# Side-chain swaps in a minibinder against a Bacteroidota transcriptional regulator

Target, a transcriptional regulator from Bacteroidota (possibly one domain of it): MFSKACEYGIKAVLYICFQSQLGNRVGLKEIAEAIDSPRAFTGKIMQQLSKNQIVQSIKGPSGGFWMEEDNRKKINIKSIVEVLDGGDIYVKCGLGLEQCNNSNPCPMHSEYTALREGLIKLHTDSSIEDLAKKLNGKATLK

Starting minibinder: VKEEDKDDDDEFELFEIKKWKQLAKLQAILERLMKKAKKEGGGNSKQIKWLENIKRFVDTLMFIFKNLDKKKK

Predicted starting complex, target first:
């Protein structure tokens, strides 16, 4: 159950991507403030994102986070969700196999399939770079 | 008047309009599924929690896209 981590993680990556397009690296404090998230929780999220190469980081007092140009064009929302929450939302039926004895292909199954496919399309149609450009300098994602 | 009223710039504007339409469509599906899960499941918390998580993602993206508009009250 990590939907909060994904929520803040998406906001953080958008902020970092925007700042990277401006040539800036940002520290944990600035990220936490920009996404209105506790610093400790933000730190855990950034550790996961950095470990999985969604963002780049340099240690130390003058360190920070940034995204290389190739990553900004390659990474999308789905990439972030898979790192922070896993890919179940893109693959599994929302009813679960043990709950859903769907020997009957009910309308709920059909609609959940449409939901899943719509989410995949929404989350992969645009790179983080495309979305960050649309933020047009807004640093706060509250 | 012409069949090509939309030109290259339409791809950017269609992108934003399509994102808003995608989000609205997803939100409608979610509302319908949550209502059905409450009525049919009678409190199936796994279904409702799963749908609530997806709704949170959709709401977050709607918030982000509204801020892209920049034009707000």
């Amino acid at each position: 159950m990590f939907s909060k981590a994904c929520e803040y993680g998406i906001k953080a990556v958008l902020y970092i991507c925007f700042q990277s397009q401006l040539g800036n690296r940002v520290g944990l404090k600035e990220i936490a403030e920009a996404i209105d998230s506790p610093r400790a929780f933000t730190g855990k999220i950034m550790q996961q994102l950095s470990k999985n190469q969604i963002v780049q980081s340099i240690k130390g007092p003058s360190g920070g986070f940034w995204m290389e140009e190739d990553n900004r064009k390659k990474i999308n929302i789905k990439s972030i969700v898979e790192v922070l929450d896993g890919g179940d939302i893109y693959v599994k039926c929302g009813l679960g196999l043990e709950q859903c004895n769907n020997s009957n292909p009910c309308p709920m199954h059909s609609e959940y399939t449409a939901l899943r496919e719509g989410l995949i399309k929404l989350h992969t149609d645009s790179s983080i770079e495309d979305l960050a450009k649309k933020l047009n300098g807004k640093a706060t994602l509250k | 008047v012409k069949e090509e009223d939309k030109d290259d710039d339409d791809e950017f504007e269609l992108f934003e309009i399509k994102k808003w339409k995608q989000l609205a469509k997803l939100q409608a599906i979610l509302e319908r599924l949550m209502k059905k899960a409450k009525k049919e499941g009678g409190g199936n918390s796994k279904q409702i929690k799963w749908l609530e998580n997806i709704k949170r993602f959709v709401d977050t993206l709607m918030f982000i896209f509204k801020n892209l508009d920049k034009k707000k009250k």

All structures and binding outcomes here were predicted by computer, not measured.

## 1. Arg56→Gln

Benchmarked against the starting design, the first reference, Arg56→Gln ranked about equally for predicted binding and was not kept. In binder helix 2, arginine had touched and hydrogen-bonded to target Ser3. The glutamine variant could not be placed confidently, leaving its contacts unknown.

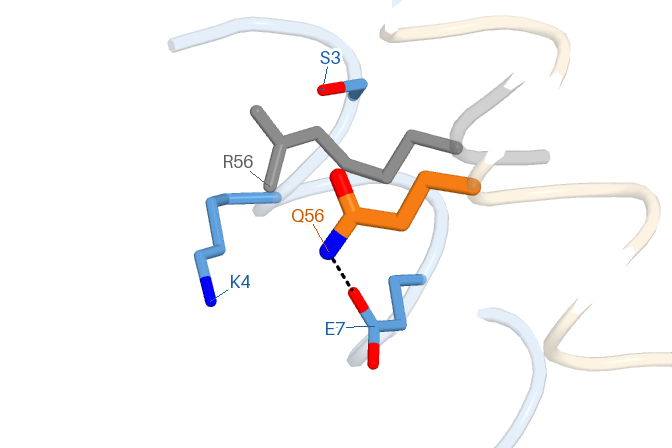
Arg56→Gln near target Ser3, Lys4 and Glu7, with the old side chain gray, the new one orange and target residues blue. The close-ups each come from a single predicted structure, whose polar contacts are dashed; the discussion ignores those that don't recur across predictions.

## 2. Phe57→Ile

Phe57→Ile left predicted binding about where it was, and the reference stood. The helix 2 ring had rested against target Ser3, Cys6 and Ile89. The smaller isoleucine only grazed Cys6, Ile10, Val81, Ile89 and His123, suggesting that this largely nonpolar pocket gained little from the ring.

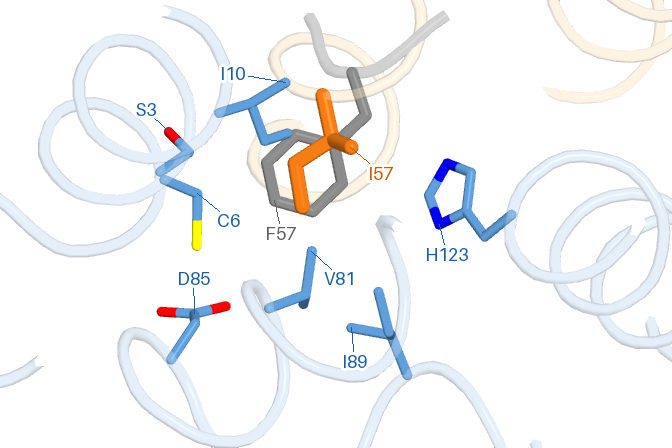
Phe57→Ile among target Cys6, Ile10, Val81, Ile89 and His123.

## 3. Gln47→Phe

Gln47→Phe was a gain for predicted binding and became the reference. Glutamine, in helix 2, had contacted only target Leu95, whereas phenylalanine also reached Gly94, Met108 and Tyr112. The ring probably covered this hydrophobic patch better than a polar amide could.

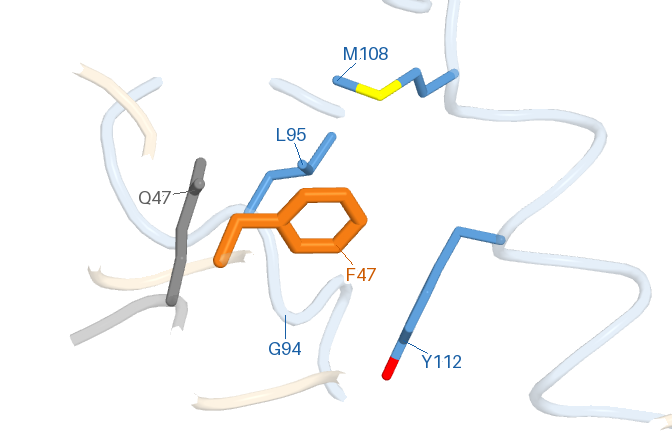
Gln47→Phe beside target Gly94, Leu95, Met108 and Tyr112.

## 4. Phe57→Met

The Phe57→Met variant was predicted to bind more strongly and replaced the reference. Phenylalanine now lay against target Phe2, Val81, Ile89 and His123, while methionine retained only Val81. These contacts did not explain the gain, though a flexible, unbranched chain may have fitted the pocket more easily.

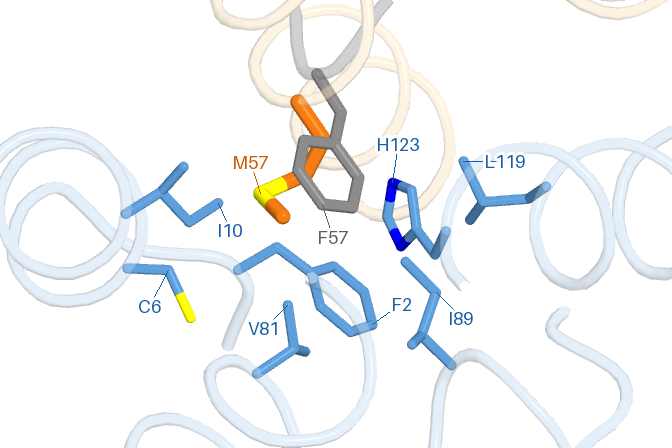
Phe57→Met among target Phe2, Val81, Ile89 and His123.

## 5. Phe15→Met

Phe15→Met hurt predicted binding and was discarded. The helix 1 ring had spanned target Ser126, Leu131 and Lys134, but methionine reached only Lys134. A new hydrogen bond from binder Asn44 to the backbone of target Leu95 apparently could not offset the lost coverage.

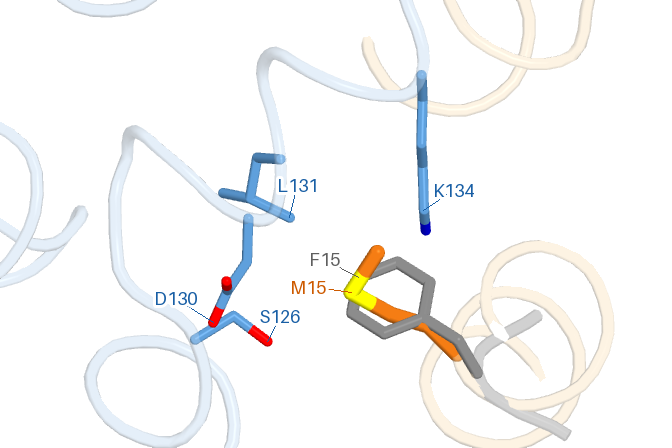
Phe15→Met beside target Ser126, Leu131 and Lys134.

## 6. Leu30→Gly

Against the reference, Leu30→Gly ranked lower for predicted binding and was dropped. The helix 1 leucine had nestled against target Leu115, which glycine scarcely reached, and binder Leu51 lost target Tyr112. Glycine probably left a hydrophobic gap and may also have loosened the helix.

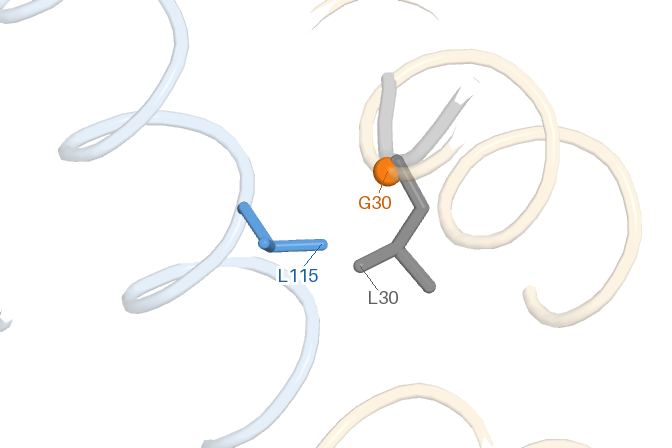
Leu30→Gly opposite target Leu115.

## 7. Leu30→Phe

Leu30→Phe shifted predicted binding unfavorably, so leucine stayed. Despite its size, the ring only brushed target Leu115. With glycine also disfavored, the site appeared to depend on leucine's shape rather than on bulk.

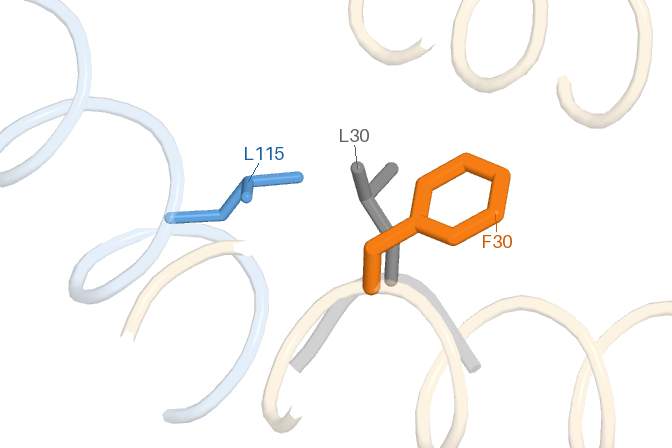
Leu30→Phe opposite target Leu115.

## 8. Met57→Ile

Met57→Ile was a setback for predicted binding and was not adopted. Contact moved from target Val81 to Cys6, and binder Ile54 lost target Ile89. Branching near the backbone may have disturbed the local fit.

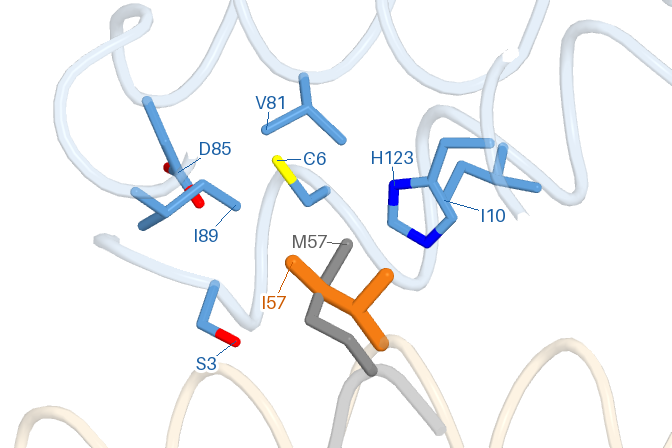
Met57→Ile among target Cys6, Val81 and Ile89.

## 9. Asn53→Phe

The Asn53→Phe variant was a weaker predicted binder than the reference and was set aside. The helix 2 asparagine had only skimmed target Phe2, whereas the ring met Phe2, Ser3, Asp85 and Ile89. The wider contact did not explain the loss, although covering charged Asp85 may have been costly.

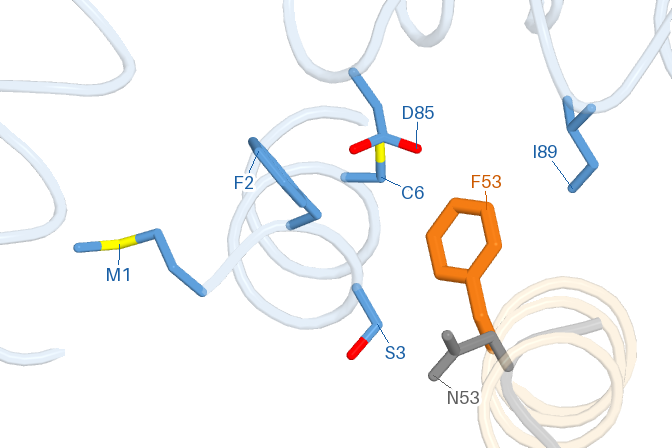
Asn53→Phe beside target Phe2, Ser3, Asp85 and Ile89.

## 10. Lys70→Trp

Lys70→Trp helped predicted binding, and this variant became the reference. Lysine, in the loop after helix 2, had hardly reached target Lys138. Tryptophan settled against target Leu14, Tyr15 and Phe18, a nonpolar, aromatic patch that probably suited its broad ring. Binder Glu11 also gained a salt bridge to target Lys134, and binder Phe12 and Phe15 reached target Lys133 and Asp130, respectively, while binder Phe63 lost target Lys11.

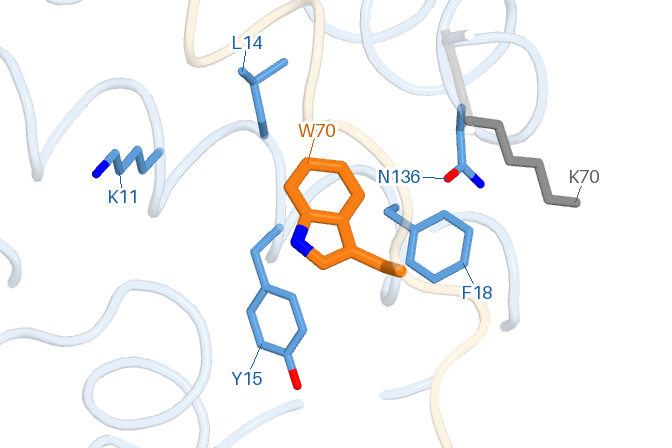
Lys70→Trp near target Leu14, Tyr15 and Phe18, with the old binder laid onto the new pose.

## 11. Met57→Leu

Compared with the new reference, Met57→Leu ranked far lower for predicted binding and was rejected. Methionine now contacted target Phe2, Val81, Ile89, Leu119 and His123. Leucine kept Val81 and His123 and added Cys6, but lost the rest, and binder Glu11 lost its salt bridge. A forked side chain seemingly could not follow methionine's path through the pocket.

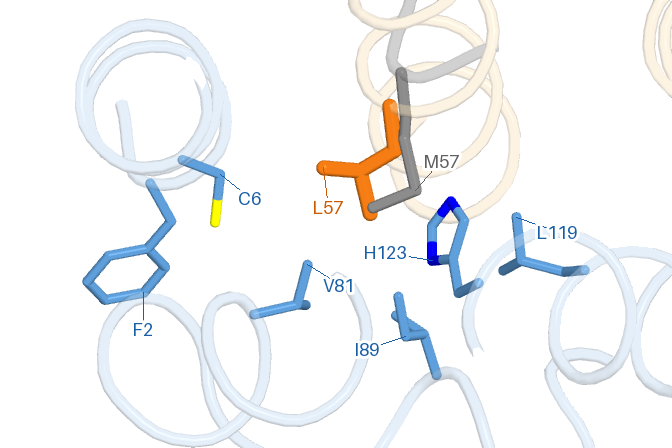
Met57→Leu among target Phe2, Cys6, Val81, Ile89, Leu119 and His123.

## 12. Lys18→Arg

Lys18→Arg left predicted binding essentially unchanged, and lysine was retained. The helix 1 lysine had formed a salt bridge with target Asp125, while arginine made no lasting target contact. That bridge probably contributed little, perhaps because binder Lys19 also paired with Asp125.

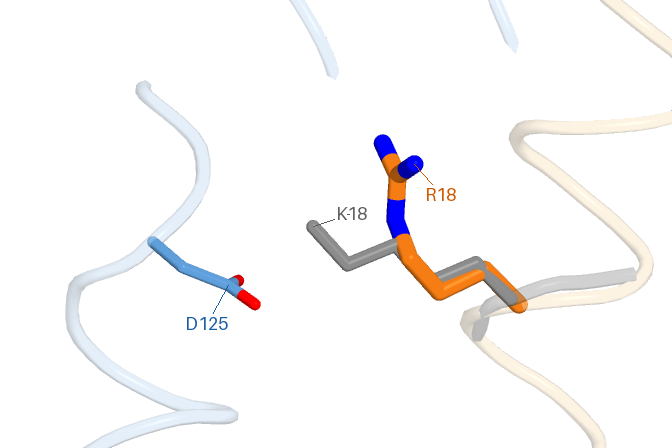
Lys18→Arg near target Asp125.

## 13. Leu33→Lys

Leu33→Lys was a large setback for predicted binding and was discarded. The helix 1 leucine had sat among target Met108, Glu111, Tyr112 and Leu115, and the variant yielded no reliable bound structure. This mostly nonpolar site probably could not accommodate a charge, even with Glu111 nearby.

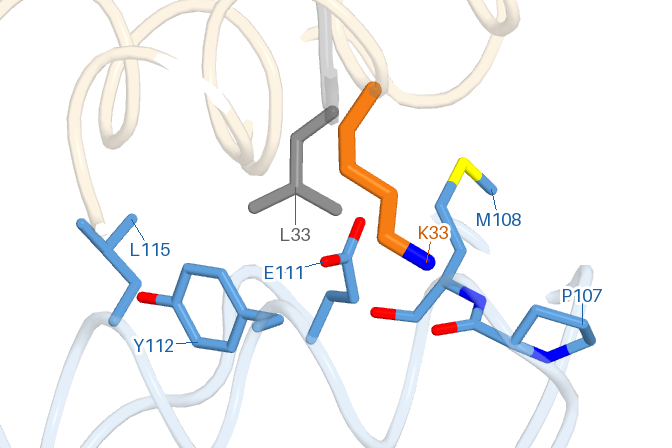
Leu33→Lys near target Met108, Glu111, Tyr112 and Leu115, with the variant laid onto the earlier design's pose.

## 14. Leu51→Ile

The Leu51→Ile variant was predicted to bind more weakly than the reference and was dropped. Both side chains touched target Tyr112 from helix 2, so the contacts offered no explanation. Isoleucine's lower preference for helices may have contributed.

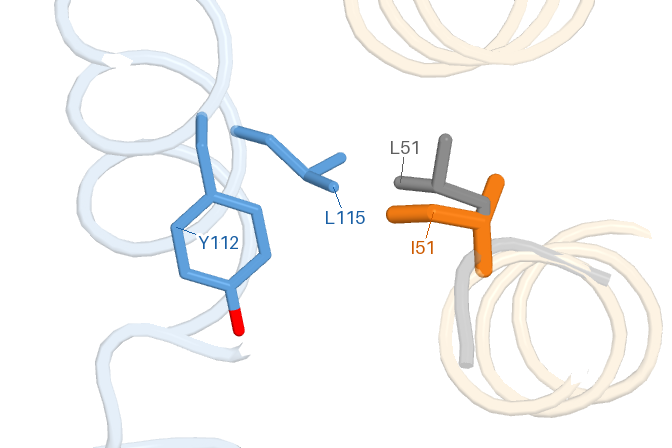
Leu51→Ile beside target Tyr112 and Leu115.

## 15. Leu26→Asn

Leu26→Asn hurt predicted binding and was not kept. From helix 1, leucine had covered target Leu115, Gly118, Leu119 and Leu122. Asparagine retained only Gly118, hydrogen-bonding to its backbone, and binder Gln22 lost its hydrogen bond to target Asp125. The new polar bond was probably a poor trade for packing among leucines.

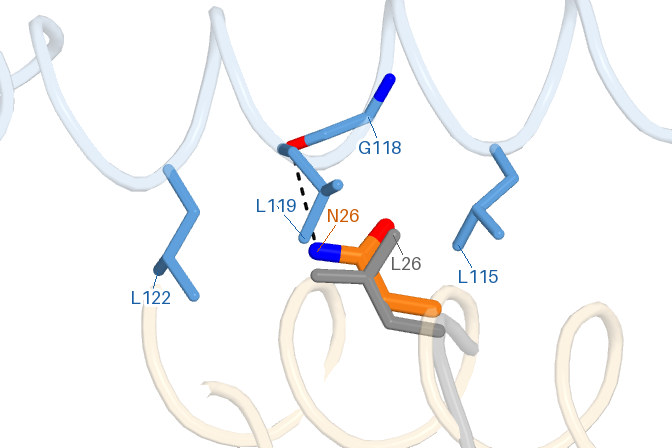
Leu26→Asn against target Leu115, Gly118, Leu119 and Leu122.

## 16. Met57→Phe

Against the reference, Met57→Phe ranked far lower for predicted binding, so methionine remained. The restored ring kept target Phe2, Val81, Ile89 and His123 but missed Leu119, and binder Phe12, Phe15 and Glu16 each lost contacts. The rigid ring may have altered how both helices were seated.

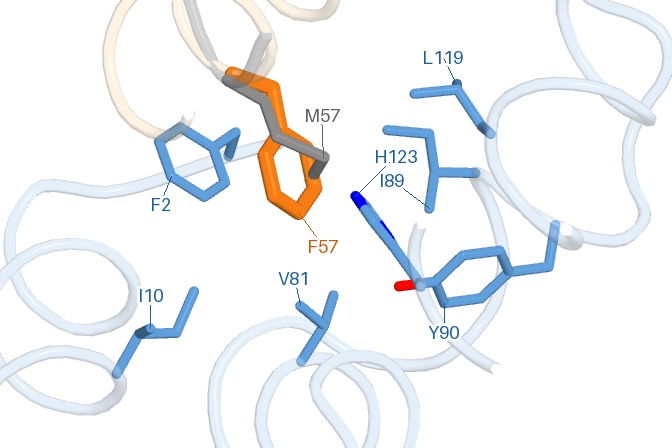
Met57→Phe among target Phe2, Val81, Ile89, Leu119 and His123.

## 17. Leu68→Gly

Leu68→Gly moved predicted binding downward and was set aside. This loop leucine had lain against target Leu14, Leu135 and Asn136, while glycine only grazed Leu135. Binder Phe15 and Glu16 also lost target Leu135, suggesting that leucine had helped anchor this end of the interface.

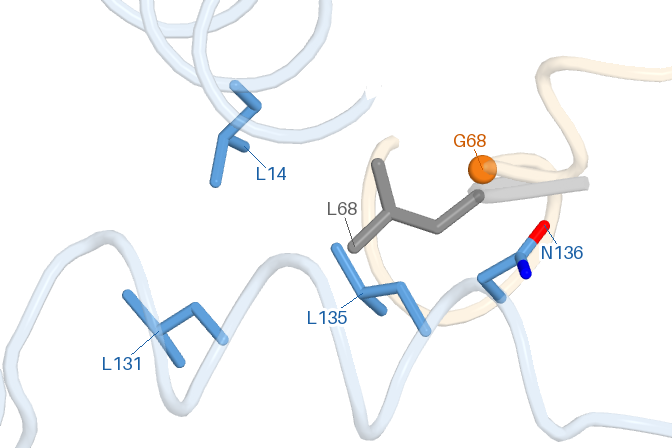
Leu68→Gly near target Leu14, Leu135 and Asn136.

## 18. Ile54→Thr

Ile54→Thr was a major loss for predicted binding and was rejected. The helix 2 isoleucine had bridged target Ile89 and Leu115. Threonine kept Leu115 but exchanged Ile89 for Leu119, the binder shifted on the target, and binder Glu11 lost its salt bridge. A smaller side chain bearing a hydroxyl probably suited this hydrophobic core poorly.

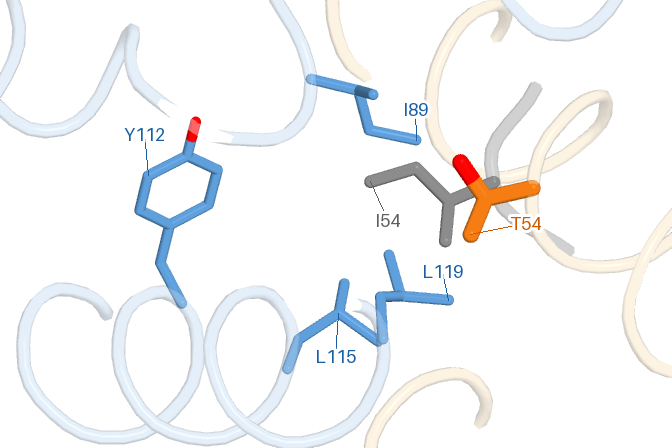
Ile54→Thr among target Ile89, Leu115 and Leu119.

## 19. Asp69→Glu

The Asp69→Glu variant was a weaker predicted binder, and the reference stood. The loop aspartate had lightly touched target Asn136, and glutamate found no stable partner. That small difference hardly explained the result, but binder Phe15 and Glu16 also lost target Leu135, hinting at an indirect effect.

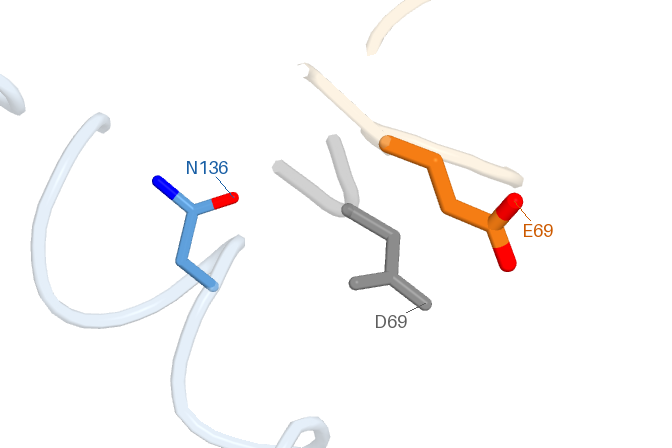
Asp69→Glu near target Asn136.

## Final design and target preferences

The best design carried Gln47→Phe + Phe57→Met + Lys70→Trp. It ranked far above the start for predicted binding, with a confidently modelled interface.

Final sequence: VKEEDKDDDDEFELFEIKKWKQLAKLQAILERLMKKAKKEGGGNSKFIKWLENIKRMVDTLMFIFKNLDWKKK

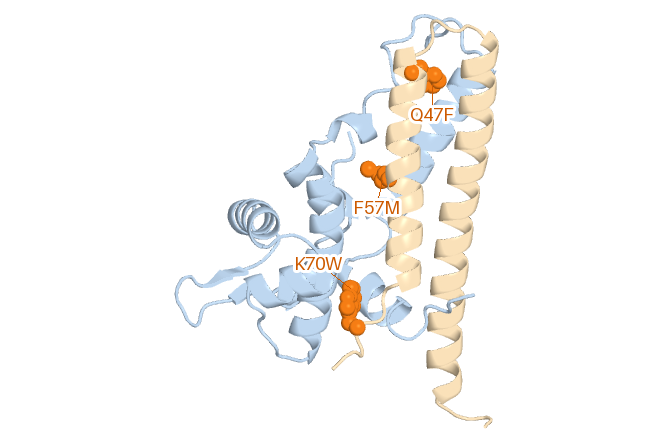
The final complex, with the target pale blue, the binder pale orange and side chains differing from the start as orange spheres.

The predictions favored a hydrophobic core, with binder Leu26, Leu30, Leu33 and Ile54 around target Leu115, and binder Leu51 against target Tyr112. Binder position 57 was best served by flexible methionine, which reached target Phe2, Val81, Ile89, Leu119 and His123.

On the flanks, the predictions favored large nonpolar binder residues: Phe47 against target Met108 and Tyr112, Trp70 against target Leu14, Tyr15 and Phe18, and Phe15 and Leu68 around target Leu135. Salt bridges to target Glu111, Asp125 and Lys134 bordered the interface, although the one from binder Lys18 appeared dispensable.

The predictions disfavored polar or charged swaps at binder positions 26, 33 and 54, glycine at 30 or 68, and phenylalanine at 30 or 53. Even conservative swaps at 51, 57 and 69 lowered predicted binding, suggesting that shape mattered as well as chemical class.